# An antibody Fv against a clostridial DUF3658 protein

The target was a DUF3658 domain-containing protein from Clostridium, possibly a single domain of it. All structures and outcomes here were computed, and none was confirmed by experiment.

Target sequence: MDFERYSSLMALWEKLKRENSNIRVYEDNQVKSAHIDYFDDMILCYTCKKFMHSVRIIGEVIGKAESYVSDTFIFWRVTELIRNGKISCRGNLGLMRELEIKKNNR

Starting Fv: VH: EVQLVQSGAEVKKPGESLKISCKGSGYSIEDYAMGWVRQMPGEGLEWLGIIWPEEDDAKYSPSFQGQVTISVDKSINTAYLHWSSLKASDTAMYFCARASGDFLTGGGYSNYLGPWGQGTLVTVSS VL: EIQMTQSPSTLSASVGDRVTITCRASQSIRSYLAWYQQKPGKAPKLLIYKASNLASGVPSRFSASGSGTEFTLTISGLQPDDFATYYCQQYLSTKWAFGQGTKVEIK

Co-folded model of the target and the binder:
């Protein structure tokens, strides 16, 4: 992942979060507005109680989502769930290929 | 009060085995990762390794891979650093430290260190 | 592997001085940097986490800033208790790296 490109995308997504702005998703054959956390429940659904490579969970989300969503956006949401205490992590927060995650039991 | 209490200083000869301990009190050791840090005489701090007690899984600095073993005994809330065969170059102060940044503080991140154990001086000389 | 470099290695100062210690990362660590104080024969003590946040019980004369690759720790109005060695540590990755340390000595 290009760190400069990811950092630029993160800045955009943090701006959307601060502004409480919606995103556009495709669901049930229609385009809908949704909150930036739209995919968070799906991320949590695939996150196990034991550490797994984050790329496996991210791959499940993008593979099962009805609408296109980038791996970098889902990775950003993973890091937000870590920040909010929903997901535990180990490895490298800067590199999705080097990050392991599990559902926080506490 | 969260505390880490380490075993006492050791004086050993090359080739001997040694296991030093780090006992947690005031919290369950399985709730946080635990780091081990070495400090050679007159030198700085250097990461040795980290263990996740719930997973019973350790990662090591490349400089220490294969030279020591990190383990836990959750039943007595204790982490260990173990040498099967000591070398003179193992002479150092060894600290355990809890990896902090728990989810109750709203960050969800860990791995800055505290509290620290008081340190265990290991002297290996022939 | 992320490498951390501190400067200066040693700093001579008097009580009341303002001192600044610098820590540089070999690649961006965002704000995942901690500062520790260590006195001889003692365990390190956490001073700063997340680049700029004072740990509980740390006097307000300590402050820190930085992000990315450049970080500073400042002591405003140096006290006798502050003569110690200071270390930075990256924690973006669990493969931690410490700076080599900065010893603050009495002039």
């Amino acid at each position: 992942m290009d760190f400069e490109r990811y950092s630029s995308l993160m800045a955009l997504w943090e701006k959307l979060k601060r502004e409480n702005s919606n995103i556009r998703v495709y669901e049930d054959n229609q385009v809908k507005s949704a909150h930036i956390d739209y995919f968070d429940d799906m991320i949590l659904c695939y996150t196990c109680k034991k550490f797994m490579h984050s790329v496996r969970i991210i791959g499940e989300v993008i593979g099962k989502a009805e609408s296109y969503v980038s791996d970098t956006f889902i990775f950003w949401r993973v890091t937000e769930l870590i920040r909010n205490g929903k997901i535990s992590c180990r490895g490298n927060l800067g590199l999705m290929r080097e990050l392991e995650i599990k559902k926080n039991n506490r | 009060e969260v505390q880490l209490v380490q075993s006492g200083a050791e004086v050993k000869k090359p080739g001997e085995s040694l296991k030093i301990s780090c006992k947690g009190s005031g919290y369950s050791i399985e709730d946080y990762a635990m780091g081990w840090v070495r400090q050679m005489p007159g030198e700085g701090l250097e990461w040795l390794g980290i263990i996740w007690p719930e997973e019973d899984d350790a990662k090591y600095s490349p400089s220490f891979q294969g030279q020591v073993t990190i383990s836990v005994d959750k039943s007595i809330n204790t982490a260990y650093l173990h040498w099967s065969s000591l070398k003179a170059s193992d002479t150092a102060m060894y600290f355990c430290a809890r990896a902090s940044g728990d989810f109750l503080t709203g960050g969800g991140y860990s791995n800055y260190l505290g509290p620290w154990g008081q340190g265990t001086l290991v002297t290996v000389s022939s | 592997e992320i490498q951390m470099t501190q400067s200066p290695s040693t700093l001579s100062a008097s009580v009341g001085d303002r001192v600044t210690i610098t820590c540089r990362a070999s690649q961006s660590i965002r704000s995942y940097l901690a500062w520790y104080q260590q006195k001889p024969g003692k365990a390190p003590k956490l001073l700063i986490y997340k680049a700029s946040n004072l740990a509980s019980g740390v006097p307000s004369r300590f402050s820190a800033s930085g992000s990315g690759t450049e970080f500073t720790l400042t002591i405003s109005g140096l006290q006798p208790d502050d003569f110690a060695t200071y270390y930075c540590q990256q924690y973006l990755s669990t493969k931690w790296a410490f700076g080599q340390g900065t010893k603050v000595e009495i002039k």

Numbering runs sequentially along each chain. H: and L: mark the binder's heavy and light chains, and unprefixed residues belong to the target.

In the starting design, acidic heavy-chain residues formed salt bridges with Arg90, Lys102 and Arg106, while H:Trp52 lay against Arg90. CDR-L3 followed the loop from Gly91 to Gly94, and CDR-L1 reached the helix bearing Phe3 and Met10. Each trial was compared with the baseline, the best design up to that point.

## Trial 1: H:Asp57Glu + L:Ser28Arg + L:Tyr32Leu

H:Asp57 formed a salt bridge with Arg90, L:Ser28 touched Phe3, and L:Tyr32 rested on Leu93. Predicted affinity decreased, and the baseline stood. The variant could not be placed reliably, so no contacts explain the loss. Glutamate preserves charge, but its extra length may have misaligned the bridge.

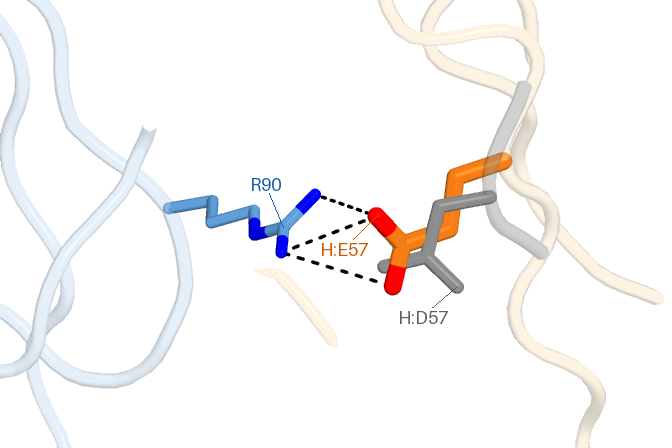
H:Asp57Glu beside Arg90, with the old side chain gray, the new one orange and target residues blue. Only one of the repeated predictions is pictured each time, with dashes for its possible hydrogen bonds; the description keeps to bonds found in a majority of the models.

## Trial 2: L:Ser28Leu + L:Leu92Ala + L:Ser93Asp

L:Ser28 met Phe3 and L:Ser93 met Asn92, while L:Leu92 covered Leu93 and Gly94 and shared a backbone hydrogen bond with Leu93. The combination was predicted to impair binding and was dropped. Its pose was uncertain. Alanine can keep a backbone bond, but probably offered too little nonpolar surface.

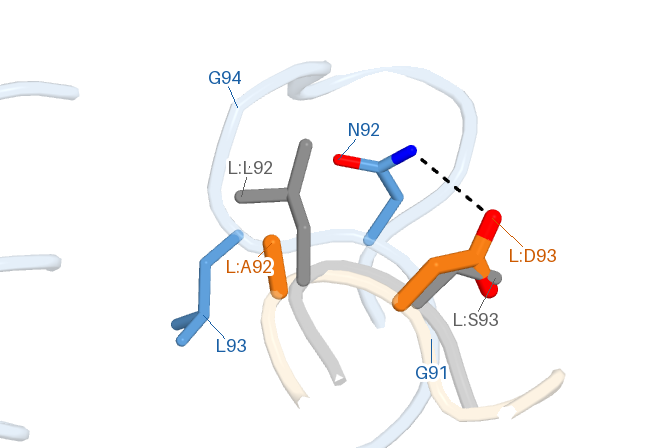
L:Leu92Ala and L:Ser93Asp along the Gly91–Gly94 loop.

## Trial 3: H:Asp31Gln + H:Gly107Trp

H:Asp31 paired with Arg106, whereas H:Gly107 had no lasting target contact. The modelled interface deteriorated, and neither change was kept. No dependable arrangement emerged. Glutamine gave up the charge, and tryptophan may have restricted CDR-H3.

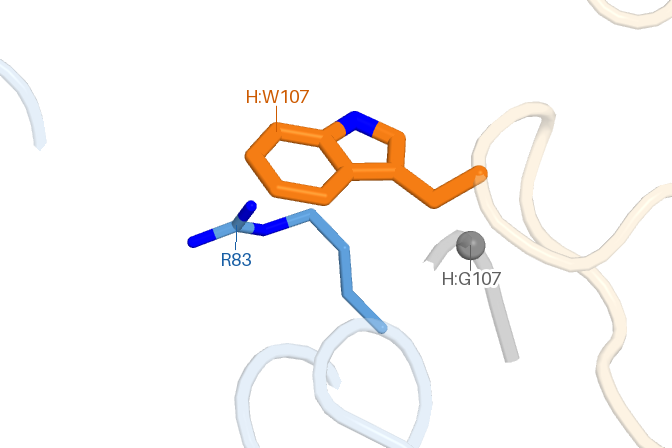
H:Gly107Trp shown with Arg83.

## Trial 4: H:Asp31Phe + L:Tyr32Ala

These changes replaced the acidic partner of Arg106 and the ring lying on Leu93. They were predicted to be severely damaging and were discarded. With the pose unresolved, losing a salt bridge and a hydrophobic contact together is only a plausible explanation.

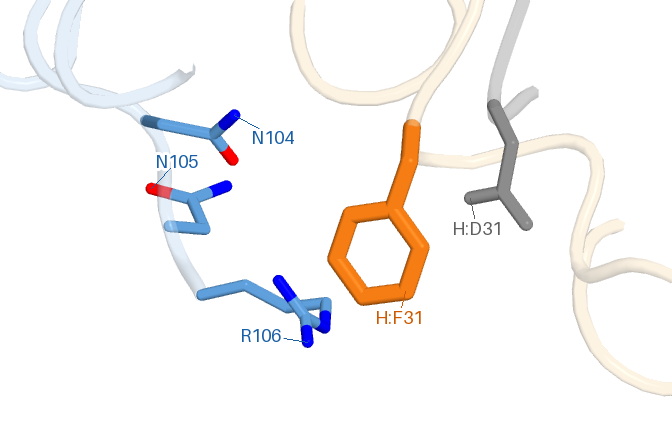
H:Asp31Phe near Asn104, Asn105 and Arg106.

## Trial 5: H:Glu55Arg + L:Ser93Thr

H:Glu55 lay against Phe51 and formed a salt bridge with Lys102, and L:Ser93 adjoined Asn92. Predicted affinity fell sharply, leaving the baseline in place. The binding geometry was unclear. Arginine might repel Lys102, although the threonine could also have contributed.

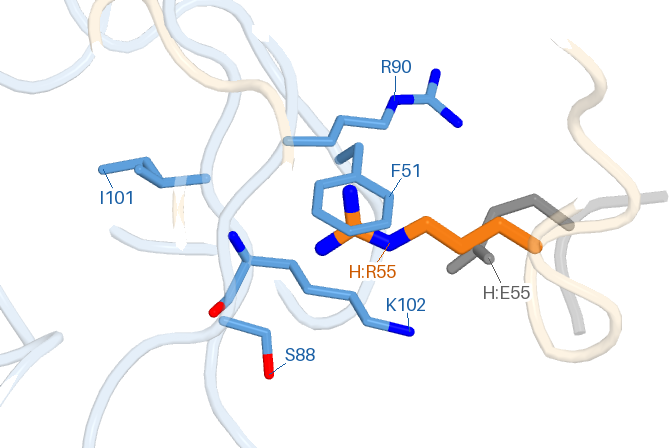
H:Glu55Arg near Phe51, Arg90 and Lys102, with the variant laid onto the earlier pose.

## Trial 6: L:Ser28Lys + L:Ser93Thr

The two serines contacted Phe3 and Asn92, respectively. The modelled interface deteriorated greatly, so both serines stayed. No trustworthy pose showed why. L:Ser93Thr had now appeared in two heavy losses, suggesting that branching was unwelcome there, but it was never tested alone.

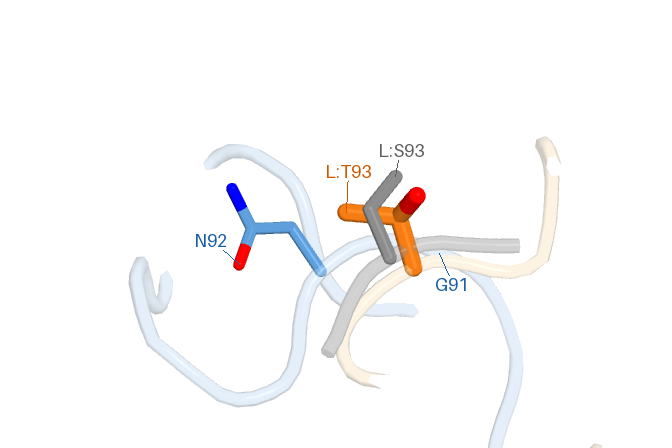
L:Ser93Thr beside Gly91 and Asn92.

## Trial 7: H:Phe103Met + H:Gly106Leu + H:Tyr109Pro

Within CDR-H3, H:Phe103 rested on Gly85, H:Gly106 grazed Arg83, and H:Tyr109 leaned on Leu93. This set was predicted to be damaging and was not retained. Its placement remained doubtful. Removing two aromatic rings and introducing a rigid proline may have reshaped the loop.

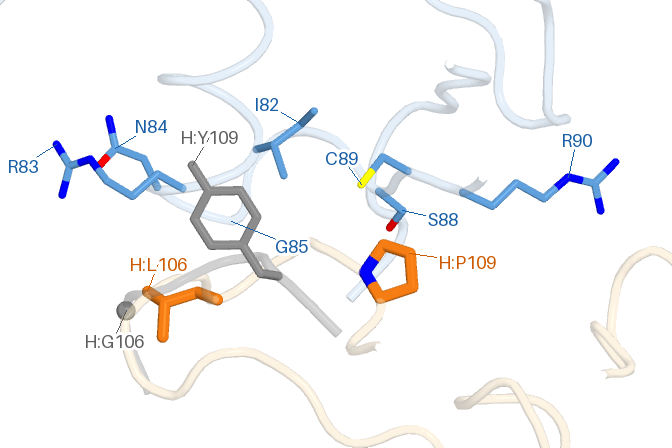
H:Tyr109Pro and H:Gly106Leu near Ile82, Arg83 and Ser88, with the variant laid onto the earlier pose.

## Trial 8: H:Asp57Trp + H:Tyr109Phe

H:Asp57 was paired with Arg90, and H:Tyr109 with Leu93. Binding was predicted to be greatly impaired, and the baseline held. The complex had no reliable geometry. Exchanging an acid for a bulky indole seems the likelier cause, though the missing tyrosine hydroxyl may also have mattered.

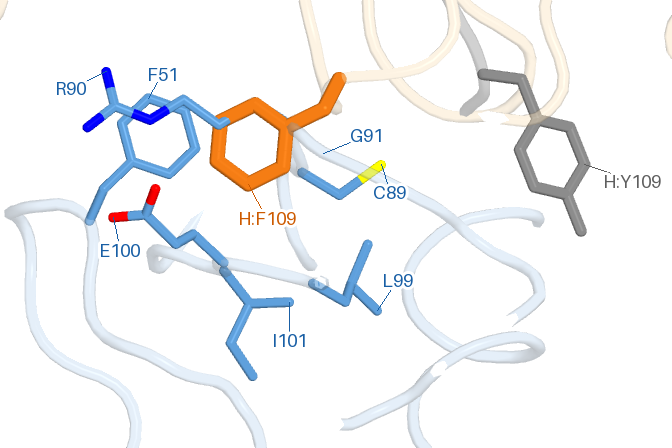
H:Tyr109Phe near Phe51, Cys89 and Arg90, with the variant laid onto the earlier pose.

## Trial 9: H:Glu55Tyr + H:Gly106Asp + H:Gly108Tyr

H:Glu55 engaged Phe51 and Lys102. Both glycines brushed Arg83, and H:Gly108 also skimmed Ile82. Predicted affinity decreased steeply, and the changes were abandoned. New contacts could not be assigned. As in trial 5, an acid facing Lys102 was lost, and replacing the glycines may have added strain.

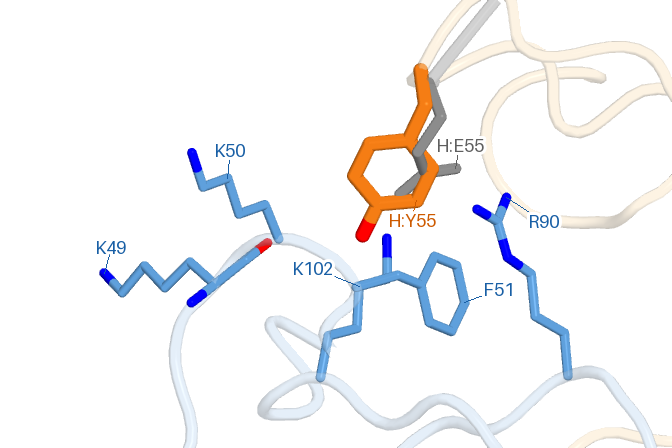
H:Glu55Tyr near Lys50, Phe51 and Lys102, with the variant laid onto the earlier pose.

## Trial 10: H:Glu54Asp + H:Phe103Leu + L:Ser93Gly

H:Glu54 formed a salt bridge with Lys102, H:Phe103 covered Gly85, and L:Ser93 touched Asn92. The trio was predicted to be highly damaging and was set aside. No clear pose resulted. Each side chain became smaller and may have fallen short of its partner.

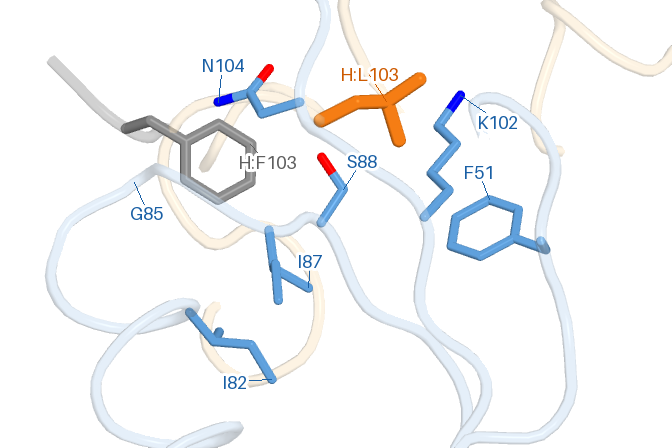
H:Phe103Leu near Gly85, Ser88 and Lys102, with the variant laid onto the earlier pose.

## Trial 11: H:Gly108Val + H:Tyr109Thr + L:Thr94Phe

H:Gly108 lightly touched Ile82 and Arg83, and H:Tyr109 met Leu93. L:Thr94 sat against Arg90 and Gly91, with a backbone hydrogen bond to the latter. The modelled interface became much worse, and nothing was carried forward. The docking was indeterminate, but phenylalanine may have crowded that close backbone approach.

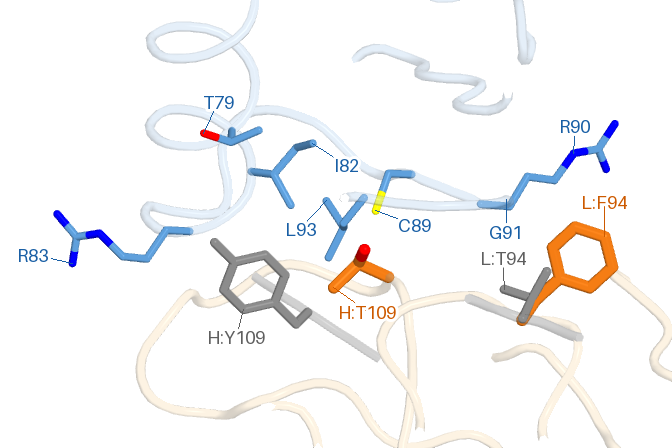
H:Tyr109Thr and L:Thr94Phe near Ile82, Arg90, Gly91 and Leu93, with the variant laid onto the earlier pose.

## Trial 12: H:Phe103Met + L:Ser93Val

The original residues contacted Gly85 and Asn92, respectively. A large decrease in predicted affinity left the baseline unchanged, and the pose was again uncertain. Variants with larger or smaller residues at L:Ser93 had all lost ground, hinting at a specific fit for serine, though other changes always came along.

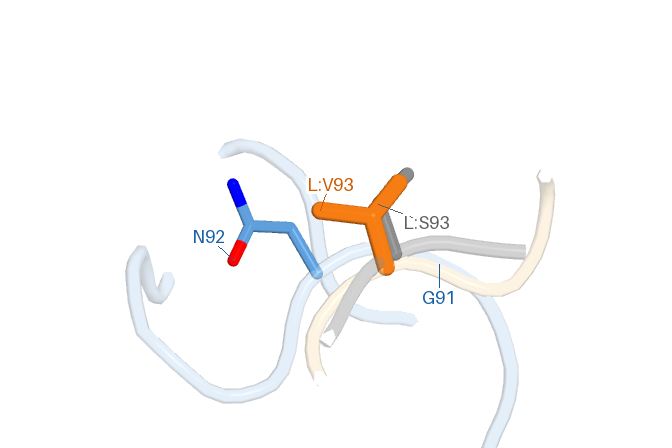
L:Ser93Val beside Gly91 and Asn92.

## Trial 13: L:Ser28Gly + L:Arg30Tyr + L:Thr94Asp

L:Ser28 touched Phe3, L:Arg30 lay on Met10, and L:Thr94 contacted Arg90 and Gly91. The modelled interface improved greatly, and this variant became the baseline.

L:Tyr30 spread across Phe3, Tyr6, Ser7 and Met10, while L:Gly28 only grazed Phe3. L:Asp94 no longer rested on Arg90, but kept the backbone bond to Gly91 and added a side-chain hydrogen bond to that residue's backbone. L:Leu92 also gained contact with Asn92. An aromatic ring probably suited the largely nonpolar helix face better than arginine, and aspartate may have secured the loop. The individual contributions were not separated.

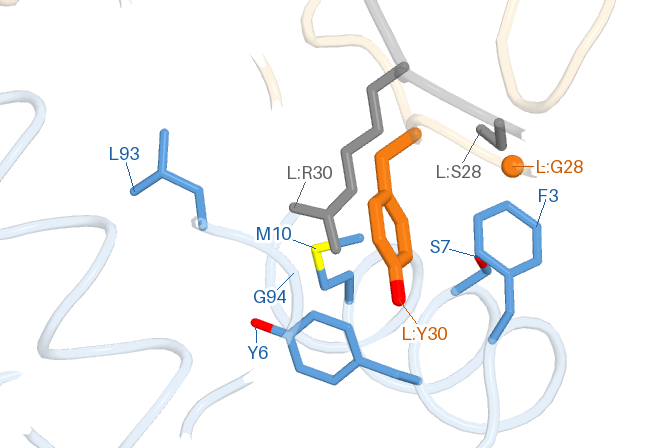
L:Arg30Tyr and L:Ser28Gly near Phe3, Tyr6, Ser7 and Met10.

## Trial 14: H:Thr105Asp + L:Lys50Arg

H:Thr105 had only glancing contact with Gly85, Asn104 and Arg106, and L:Lys50 sat near the similarly charged Arg83. The pair was predicted to be advantageous and joined the baseline.

Both new side chains lay against Arg83. H:Tyr32 gained contact with Arg106, and H:Tyr109 left Ile82 and Leu93 for Ser88. The aspartate may have eased the repulsion between L:Arg50 and Arg83, although no salt bridge appeared. The repositioned contacts could equally have contributed.

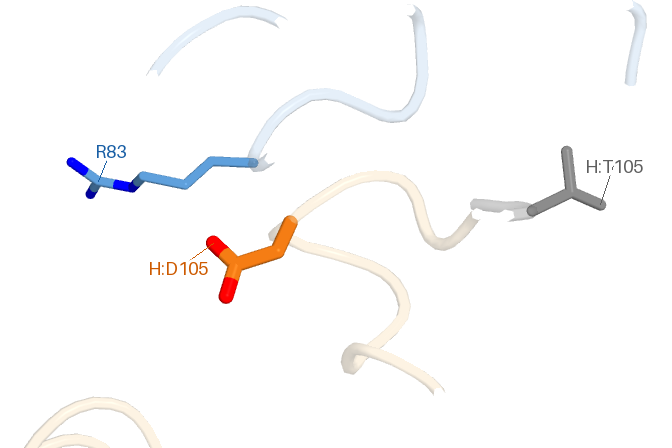
H:Thr105Asp beside Arg83, with the old binder laid onto the new pose.

## Trial 15: H:Gly106Arg + H:Tyr109His

In this baseline, the H:Gly106 backbone hydrogen-bonded to Arg106, and H:Tyr109 lay against Phe51, Ser88 and Lys102. The changes were predicted to be tolerated, with essentially no net effect, and were not adopted.

H:His109 touched Ser88 and Cys89. H:Arg106 approached the like charge of Lys86, and both its backbone and that of H:Gly107 bonded to Asn104. H:Asp31 regained its salt bridge with Arg106. These polar gains may have balanced the repulsion and the smaller ring.

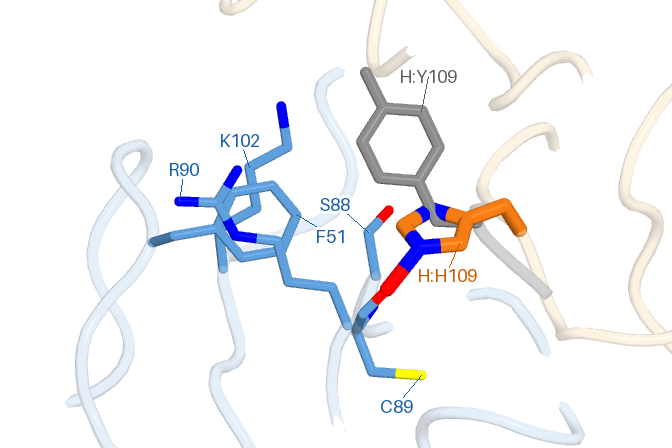
H:Tyr109His near Phe51, Ser88, Cys89, Arg90 and Lys102.

## The resulting design

The best design came from trial 14 and carried H:Thr105Asp + L:Ser28Gly + L:Arg30Tyr + L:Lys50Arg + L:Thr94Asp. Its interface was modelled with confidence and was predicted to be far better than the starting one.

Final Fv: VH: EVQLVQSGAEVKKPGESLKISCKGSGYSIEDYAMGWVRQMPGEGLEWLGIIWPEEDDAKYSPSFQGQVTISVDKSINTAYLHWSSLKASDTAMYFCARASGDFLDGGGYSNYLGPWGQGTLVTVSS VL: EIQMTQSPSTLSASVGDRVTITCRASQGIYSYLAWYQQKPGKAPKLLIYRASNLASGVPSRFSASGSGTEFTLTISGLQPDDFATYYCQQYLSDKWAFGQGTKVEIK

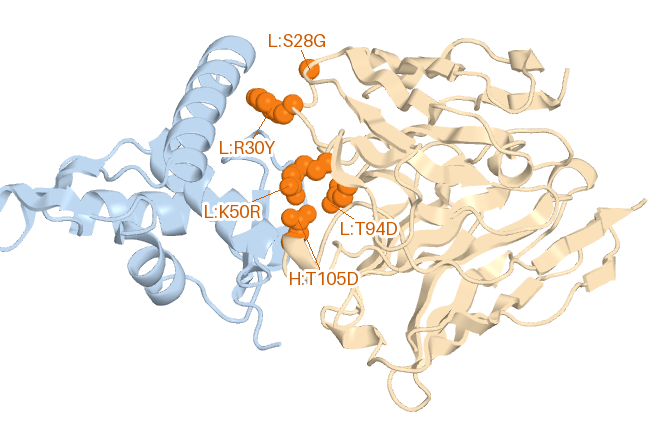
The final complex, with the target pale blue, the binder pale orange and side chains that differ from the start as orange spheres.

## What this target wants from a binder

Every trial combined changes, so the preferences at single positions are inferences.

On the light chain, the predictions favored an aromatic ring at L:30 across the Phe3–Met10 helix face, with a small neighbor at L:28. Along the Gly91–Gly94 loop, they favored L:Leu92 and L:Tyr32 against Leu93, serine at L:93, and a compact hydrogen-bond acceptor at L:94.

On the heavy chain, they favored keeping H:Glu54 and H:Glu55 opposite Lys102, and H:Asp57 and H:Trp52 at Arg90. H:Asp31, H:Tyr32 and the H:Gly106 backbone met Arg106. H:Asp105 together with L:Arg50 suited Arg83, and either tyrosine or histidine was accommodated at H:109.

The predictions argued against removing, reversing or resizing the CDR-H2 acids. Variants that replaced H:Phe103 or L:Ser93, or placed large side chains at L:28, L:94, H:107 or H:108, also consistently fared worse.